The target is an ArsR family transcriptional regulator.

Target sequence: MLRQWANSVVRIETEKRRLEILEYLLGTPGYEAAASLLRLNCQRLGVPSTMDQTIAALQWLEEQELITVRRHADEIIARITLDGREVADGTRTVPGVMRPDP

Starting nanobody, numbered sequentially along its chain: QVQLQESGGGLVQPGGSLRLSCAASGFTFSSLWMYWVRQAPEKGLEWVSVIDDSGGTTFYADSVKGRFTVSRDNAKNTLYLQMNSLKPEDAAQYYCAKDREGSRHLFIDVRGQGTQVTVSS

Here is the predicted structure of the unmutated complex.
């Protein structure tokens, strides 16, 4: 019982983390941000996020072609793609990303 | 009119210290999270520090943790950045910034001209 509830919370948090990353990138001039800032934004919004969880979310989003990732200095920089913008604004639904509010 | 005016930059030796100030006006300073960001030549803006509306919660980029301290005085509408143990890679134009109103995200709204920090020799 508690284990299944905990797994559901982790799944919900994972899908929300992915959405919040896309929404942040869509709303930022230049459509890109450092992973450290994406983590901080998630934490402010009540999605507990370690750096490892944040990087895992970025890797997953890149595999779905919703973002691109590059390294600059000691930072990982994510940039939203055109497909990612459609997911962030709710025009497209992708399994594994929470649907945005209207 | 929203205004953010940075000051306190200058030339300092490696290992030195500077204290930056940011005077705010034209908005309710005490209700918004505030930011320090910086830009080195040929680089994009890099966030440095974040402080919540009361000053009770602070965040730092990994590159400055343990060396920089952000603070605010809501009675004076002023944001501060104490920079210790400065390194050549800290040289940049430093800007204070505020939250963009109407968003739940940490969207950084830069309004001032910034203050130059130079670390040499």
């Amino acid at each position: 019982m508690l284990r299944q509830w905990a797994n559901s919370v982790v799944r919900i948090e994972t899908e929300k983390r992915r959405l919040e990353i896309l929404e942040y990138l869509l709303g930022t001039p230049g459509y890109e941000a450092a992973a450290s800032l994406l983590r901080l934004n998630c934490q402010r919004l009540g999605v507990p996020s370690t750096m490892d969880q944040t990087i895992a979310a970025l890797q997953w989003l890149e595999e779905q072609e919703l973002i691109t990732v590059r390294r600059h200095a000691d930072e990982i920089i994510a940039r939203i793609t055109l497909d990612g913008r459609e997911v962030a604004d709710g025009t497209r639904t992708v399994p594994g990303v929470m649907r945005p509010d209207p | 009119q929203v205004q953010l005016q940075e000051s306190g930059g200058g030339l300092v030796q490696p290992g030195g210290s500077l204290r930056l100030s940011c005077a705010a006006s034209g908005f309710t300073f005490s209700s918004l999270w505030m930011y320090w960001v910086r830009q080195a030549p040929e680089k994009g803006l890099e966030w440095v520090s974040v402080i919540d509306d009361s000053g009770g919660t602070t965040f730092y980029a990994d590159s400055v943790k343990g060396r920089f301290t952000v603070s605010r005085d809501n009675a004076k509408n002023t944001l501060y950045l104490q920079m210790n143990s400065l390194k050549p890679e800290d040289a940049a134009q430093y800007y204070c910034a505020k939250d963009r109103e109407g968003s739940r995200h940490l969207f950084i709204d830069v309004r001032g001209q910034g203050t130059q920090v130079t670390v040499s020799s």

All structures and outcomes here are computed rather than measured, and real binding may differ.

## Round 1: position 106

The replacement Leu106→Glu, in the binder's CDR3 loop, ranks lower than the starting design. Leucine rests against the target's Leu40, Asn41 and Arg44, while its backbone hydrogen-bonds to Tyr24 and Asn41. The variant cannot be placed reliably. The cost of partly burying a charge probably outweighs any attraction to Arg44.

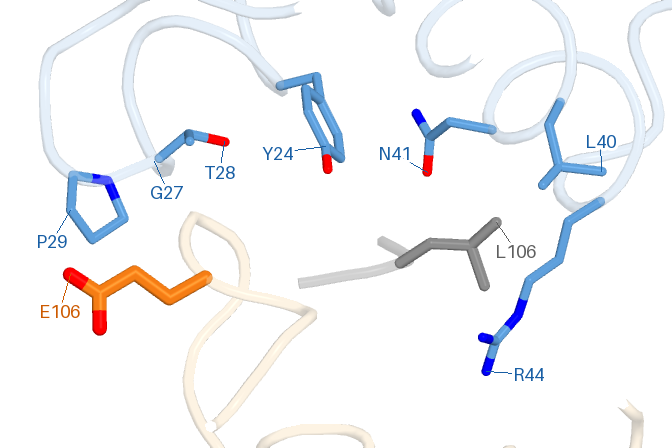
Leu106→Glu overlaid on the earlier pose, with the old side chain gray, the new one orange and target residues, including Leu40, Asn41 and Arg44, blue. Each close-up shows one of several predicted models, with close polar atoms joined by dashes; a bond that most other predictions lack is treated as absent in the text.

## Round 2: position 108

Ile108→Leu, also in CDR3, is predicted to impair binding. Isoleucine only grazes the target's Leu37, yet with leucine the binder's placement becomes uncertain. So faint a contact does not explain the loss.

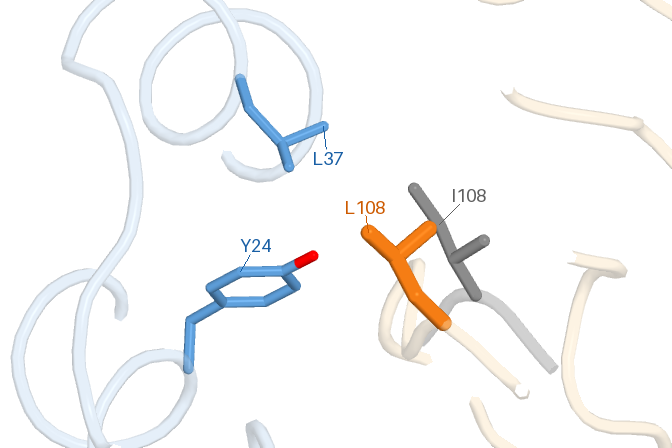
Ile108→Leu beside target residues Tyr24 and Leu37.

## Round 3: position 50

With Val50→Tyr in CDR2, the modelled interaction gets weaker. Valine lies against Leu40 on a target helix, as do the binder's Trp47 and Phe59. Tyrosine yields no dependable arrangement, perhaps because its large ring crowds this hydrophobic cluster.

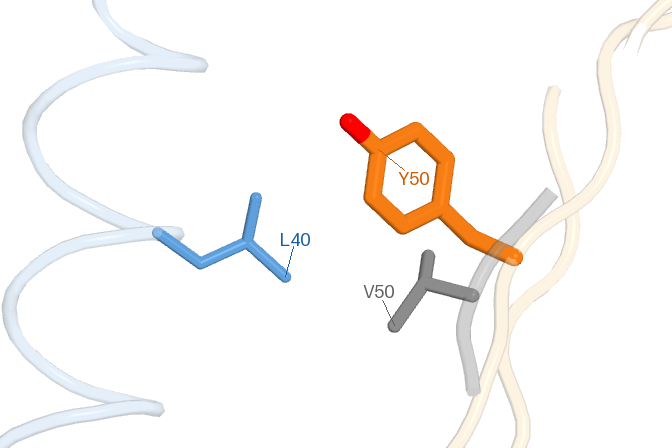
Val50→Tyr next to the target's Leu40.

## Round 4: position 105

His105→Phe in CDR3 scores below the starting design. Histidine sits against the target's Tyr24, Asn41 and Leu45 and hydrogen-bonds to Asn41. Phenylalanine keeps a ring but has no polar side-chain atoms to make that bond, which may be why it finds no clear fit.

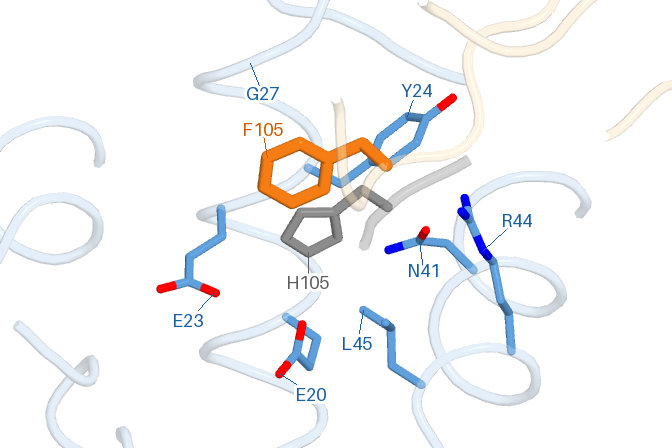
His105→Phe among target residues including Tyr24, Asn41 and Leu45.

## Round 5: position 99

Asp99→Ser in CDR3 ranks lower, so the starting design stays in place. Aspartate forms a salt bridge with the target's Arg44. Short, neutral serine cannot supply that pairing, and the variant's uncertain placement suggests that the charge helps hold the loop on the target.

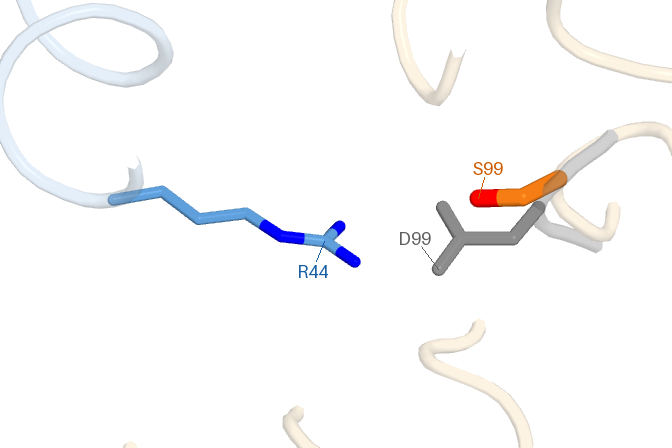
Asp99→Ser overlaid on the earlier pose, with the target's Arg44.

## Round 6: position 99

Asp99→Glu is predicted to improve binding, and this variant becomes the best design so far. Glutamate keeps the salt bridge to the target's Arg44, and its extra methylene may let the charges meet more comfortably.

Elsewhere, the binder's Leu106 stops leaning on the target's Asn41, and its framework residue Glu46 is no longer near the target's Glu75. Relief of that repulsion between like charges could also contribute.

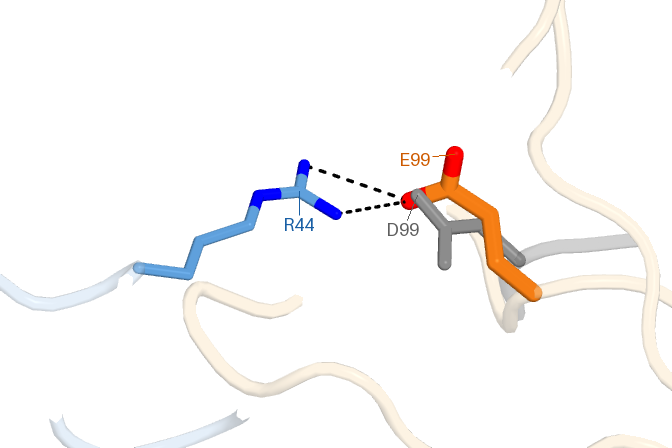
Asp99→Glu beside the target's Arg44.

## Round 7: position 107

Phe107→Asn in CDR3 scores far below the best design so far, which now carries Glu99. The phenyl ring lies against Tyr24 and Gly27 of a target helix. Glycine has no side chain, so it leaves an open surface that a flat ring can cover. Small, polar asparagine probably cannot do the same, and no convincing complex emerges.

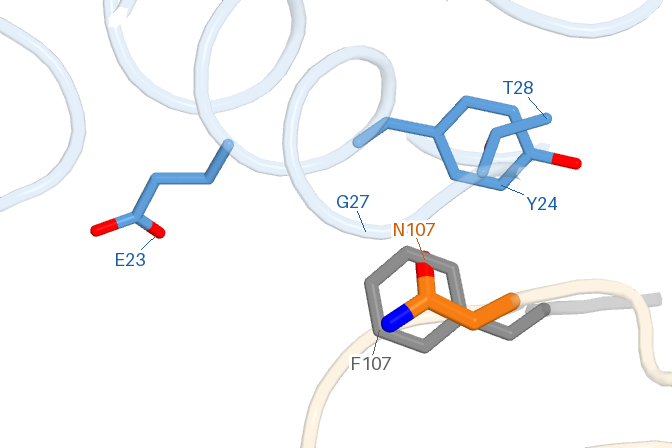
Phe107→Asn near target residues Glu23, Tyr24, Gly27 and Thr28.

## Round 8: position 105

The modelled interaction gets much weaker with His105→Tyr. In the best design so far, histidine fits among the target's Glu23, Tyr24, Asn41 and Leu45, whereas the variant has no trustworthy placement. Tyrosine can form hydrogen bonds, so this result and round 4 together suggest that a larger ring fits poorly here, with or without a polar group.

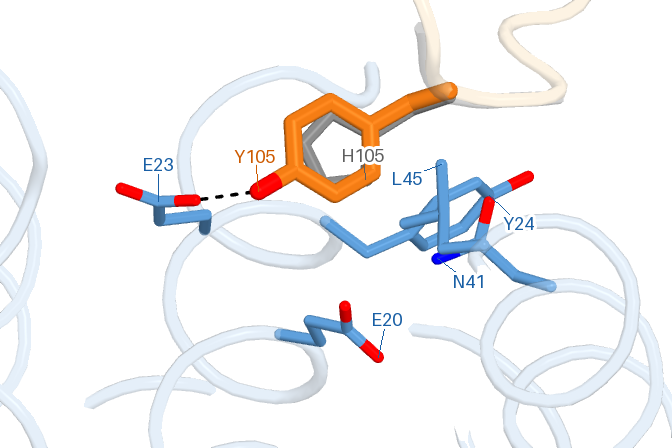
His105→Tyr with target residues Glu20, Glu23, Tyr24, Asn41 and Leu45.

## Round 9: position 100

Arg100→Asn in CDR3 ranks lower than the best design so far. Arginine, which hydrogen-bonds to the backbone of the target's Gly27 in the starting design, now only brushes that residue. Asparagine makes no consistent contact with the target, and the binder shifts position. The long side chain may therefore help orient the loop, even through a light touch.

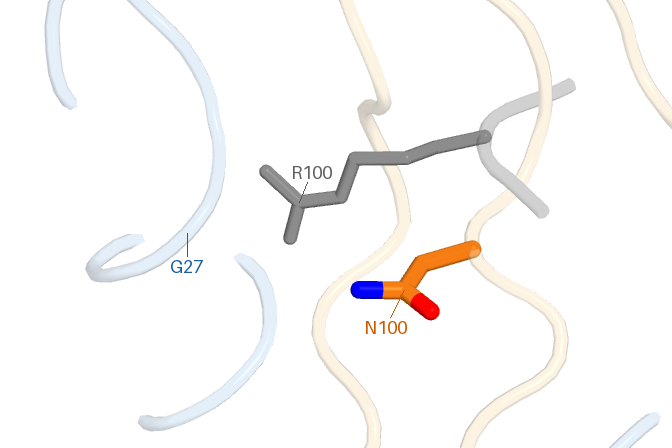
Arg100→Asn and the target's Gly27.

## Round 10: position 106

Leu106→Tyr is predicted to impair binding. Tyrosine keeps the contact with the target's Arg44 and reaches Leu45, but gives up Leu40 and the backbone hydrogen bonds to Tyr24 and Asn41.

Its neighbours suffer too: the binder's Arg104 leaves the target's Leu45, and the binder's His105 no longer rests on Tyr24 or Asn41. The bulky, rigid ring seems to unseat this stretch of CDR3, showing how a side chain can disturb bonds made by the backbone.

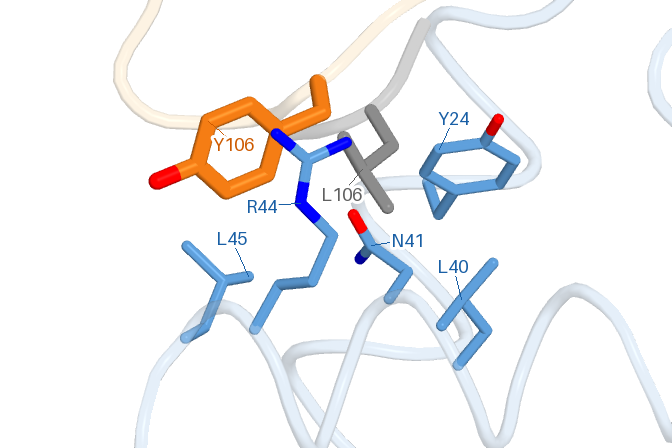
Leu106→Tyr among target residues Tyr24, Leu40, Asn41, Arg44 and Leu45.

## Round 11: position 107

Phe107→Ala ranks far lower than the best design so far. Only a methyl group remains in place of the side chain that covers the target's Tyr24 and Gly27, and the complex is poorly defined. Since alanine adds no polarity, the missing ring is the likely common cause here and in round 7.

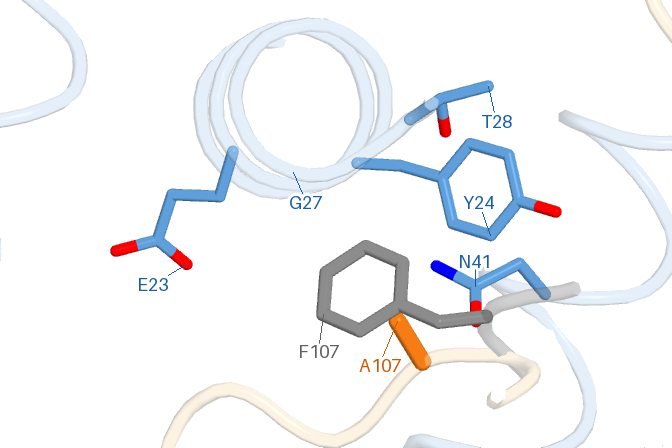
Phe107→Ala near target residues including Tyr24, Gly27 and Thr28.

## Round 12: position 106

With Leu106→Met, the modelled interaction gets much stronger, and the replacement is carried forward alongside Glu99. Methionine preserves the backbone hydrogen bonds to the target's Tyr24 and Asn41 and the contacts with Leu40 and Arg44. It also restores the close packing against Asn41, although the binder's Val50 loses touch with Leu40.

Methionine is hydrophobic like leucine, but unbranched and more flexible. It can plausibly follow the helix surface more closely without displacing the loop's backbone.

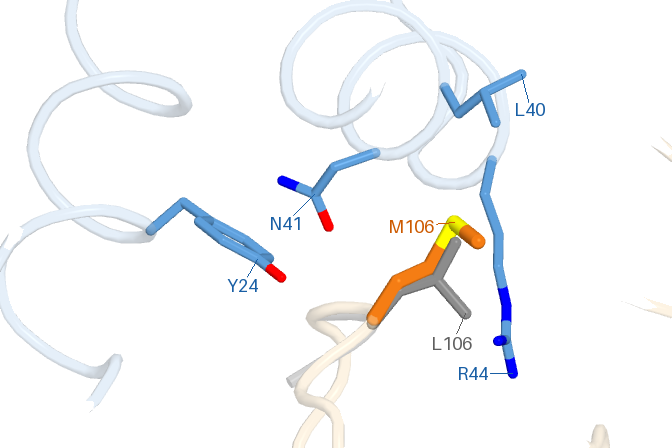
Leu106→Met with target residues Tyr24, Leu40, Asn41 and Arg44.

## Round 13: position 105

His105→Asn scores above the best design so far and is kept, joining Glu99 and Met106. Before the change, histidine touches the target's Glu20, Glu23, Tyr24, Asn41 and Leu45, with hydrogen bonds to Glu23 and Asn41. Asparagine retains only the contacts with Tyr24 and Asn41, including the bond to Asn41.

Next door, the binder's Arg104 trades its salt bridges to Glu20 and Glu23 for a hydrogen bond to the backbone of the target's Arg44. A compact amide may let the loop settle better while preserving the polar link to Asn41. More contacts do not necessarily make a better design.

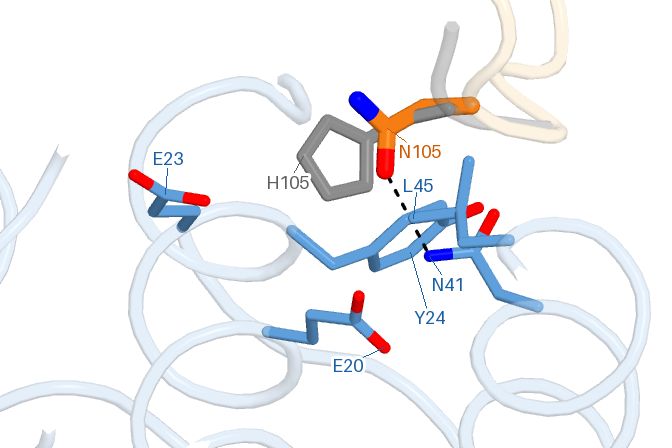
His105→Asn among target residues Glu20, Glu23, Tyr24, Asn41 and Leu45.

## Round 14: position 107

Phe107→Leu is predicted to impair binding severely. Phenylalanine now spans the target's Tyr24, Gly27 and Thr28, while leucine merely skims Gly27. The binder moves: its Arg104 loses the bond to the backbone of the target's Arg44, and its Asn105 loses both the Tyr24 contact and the Asn41 bond. Hydrophobicity alone appears insufficient without the ring's broad, flat face.

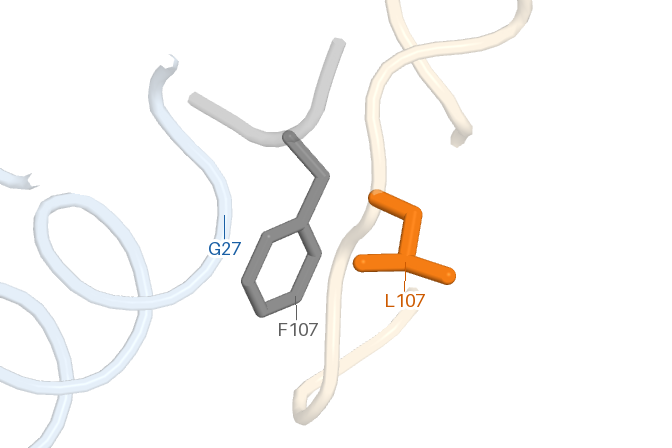
Phe107→Leu beside the target's Gly27, with the old binder overlaid on the new pose.

## Round 15: position 106

Met106→Tyr scores far below the best design so far. Methionine nestles against the target's Leu40, Asn41 and Arg44, but tyrosine gives no credible binding geometry. As in round 10, the site seems unable to take a rigid ring while keeping the loop's backbone bonded to the target.

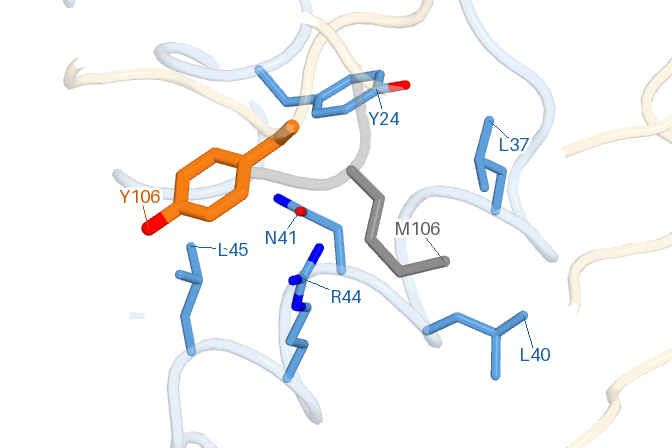
Met106→Tyr overlaid on the earlier pose, near target residues including Tyr24, Leu40, Asn41 and Arg44.

## Round 16: position 59

Phe59→Val in CDR2 makes the modelled interaction much weaker and is not kept. Phenylalanine presses against the target's Leu40, and with valine the binder's position is in doubt. Although hydrophobic, valine is probably too short to bridge the gap.

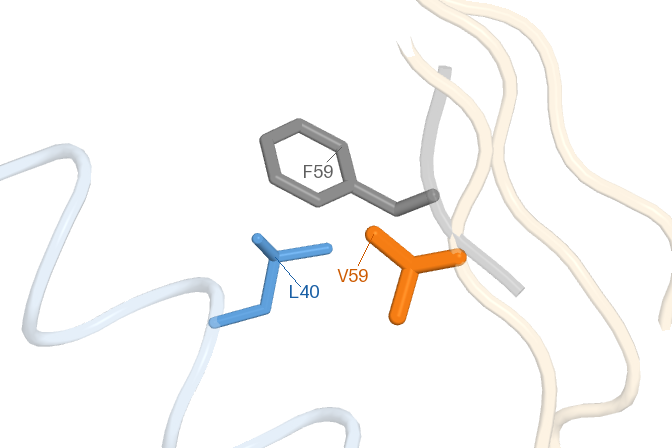
Phe59→Val next to the target's Leu40.

## The best design overall

The design from round 13, combining Asp99→Glu, His105→Asn and Leu106→Met, ranks far higher than the start, and its interface is predicted with confidence.

Final sequence: QVQLQESGGGLVQPGGSLRLSCAASGFTFSSLWMYWVRQAPEKGLEWVSVIDDSGGTTFYADSVKGRFTVSRDNAKNTLYLQMNSLKPEDAAQYYCAKEREGSRNMFIDVRGQGTQVTVSS

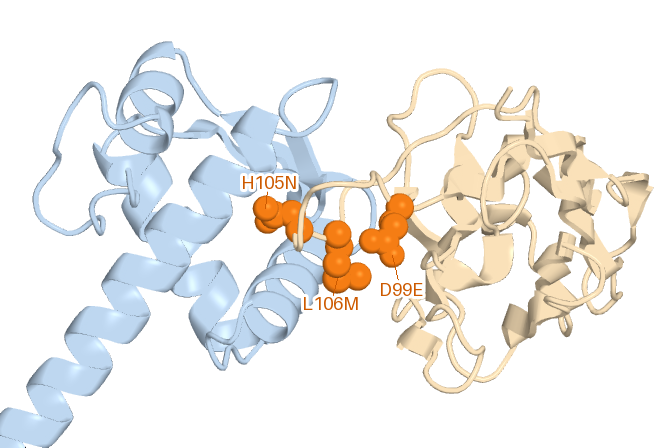
The final complex, with the target pale blue, the binder pale orange and the side chains that differ from the start as orange spheres.

## What this target wants from a binder

The predictions favor a CDR3 seated against the target's helical surface around Tyr24, Gly27, Leu40, Asn41 and Arg44. On the binder, they favor an acid at 99, preferably glutamate, to pair with Arg44, and a compact hydrogen-bonding residue at 105, preferably asparagine, to meet Asn41. Position 106 does best with flexible, hydrophobic methionine, and 107 with a phenylalanine ring over Tyr24 and Gly27.

Around this core, the preferred binder keeps Phe59 against the target's Leu40 and Arg100 reaching Gly27, along with Val50 and Ile108. Its Trp33, Lys43, Trp47 and Arg104 also contact the target, but no replacement tests them.

The predictions disfavor large rings at 50, 105 and 106, a negative charge at 106, removal of the charge at 99, and smaller side chains at 59, 100 and 107.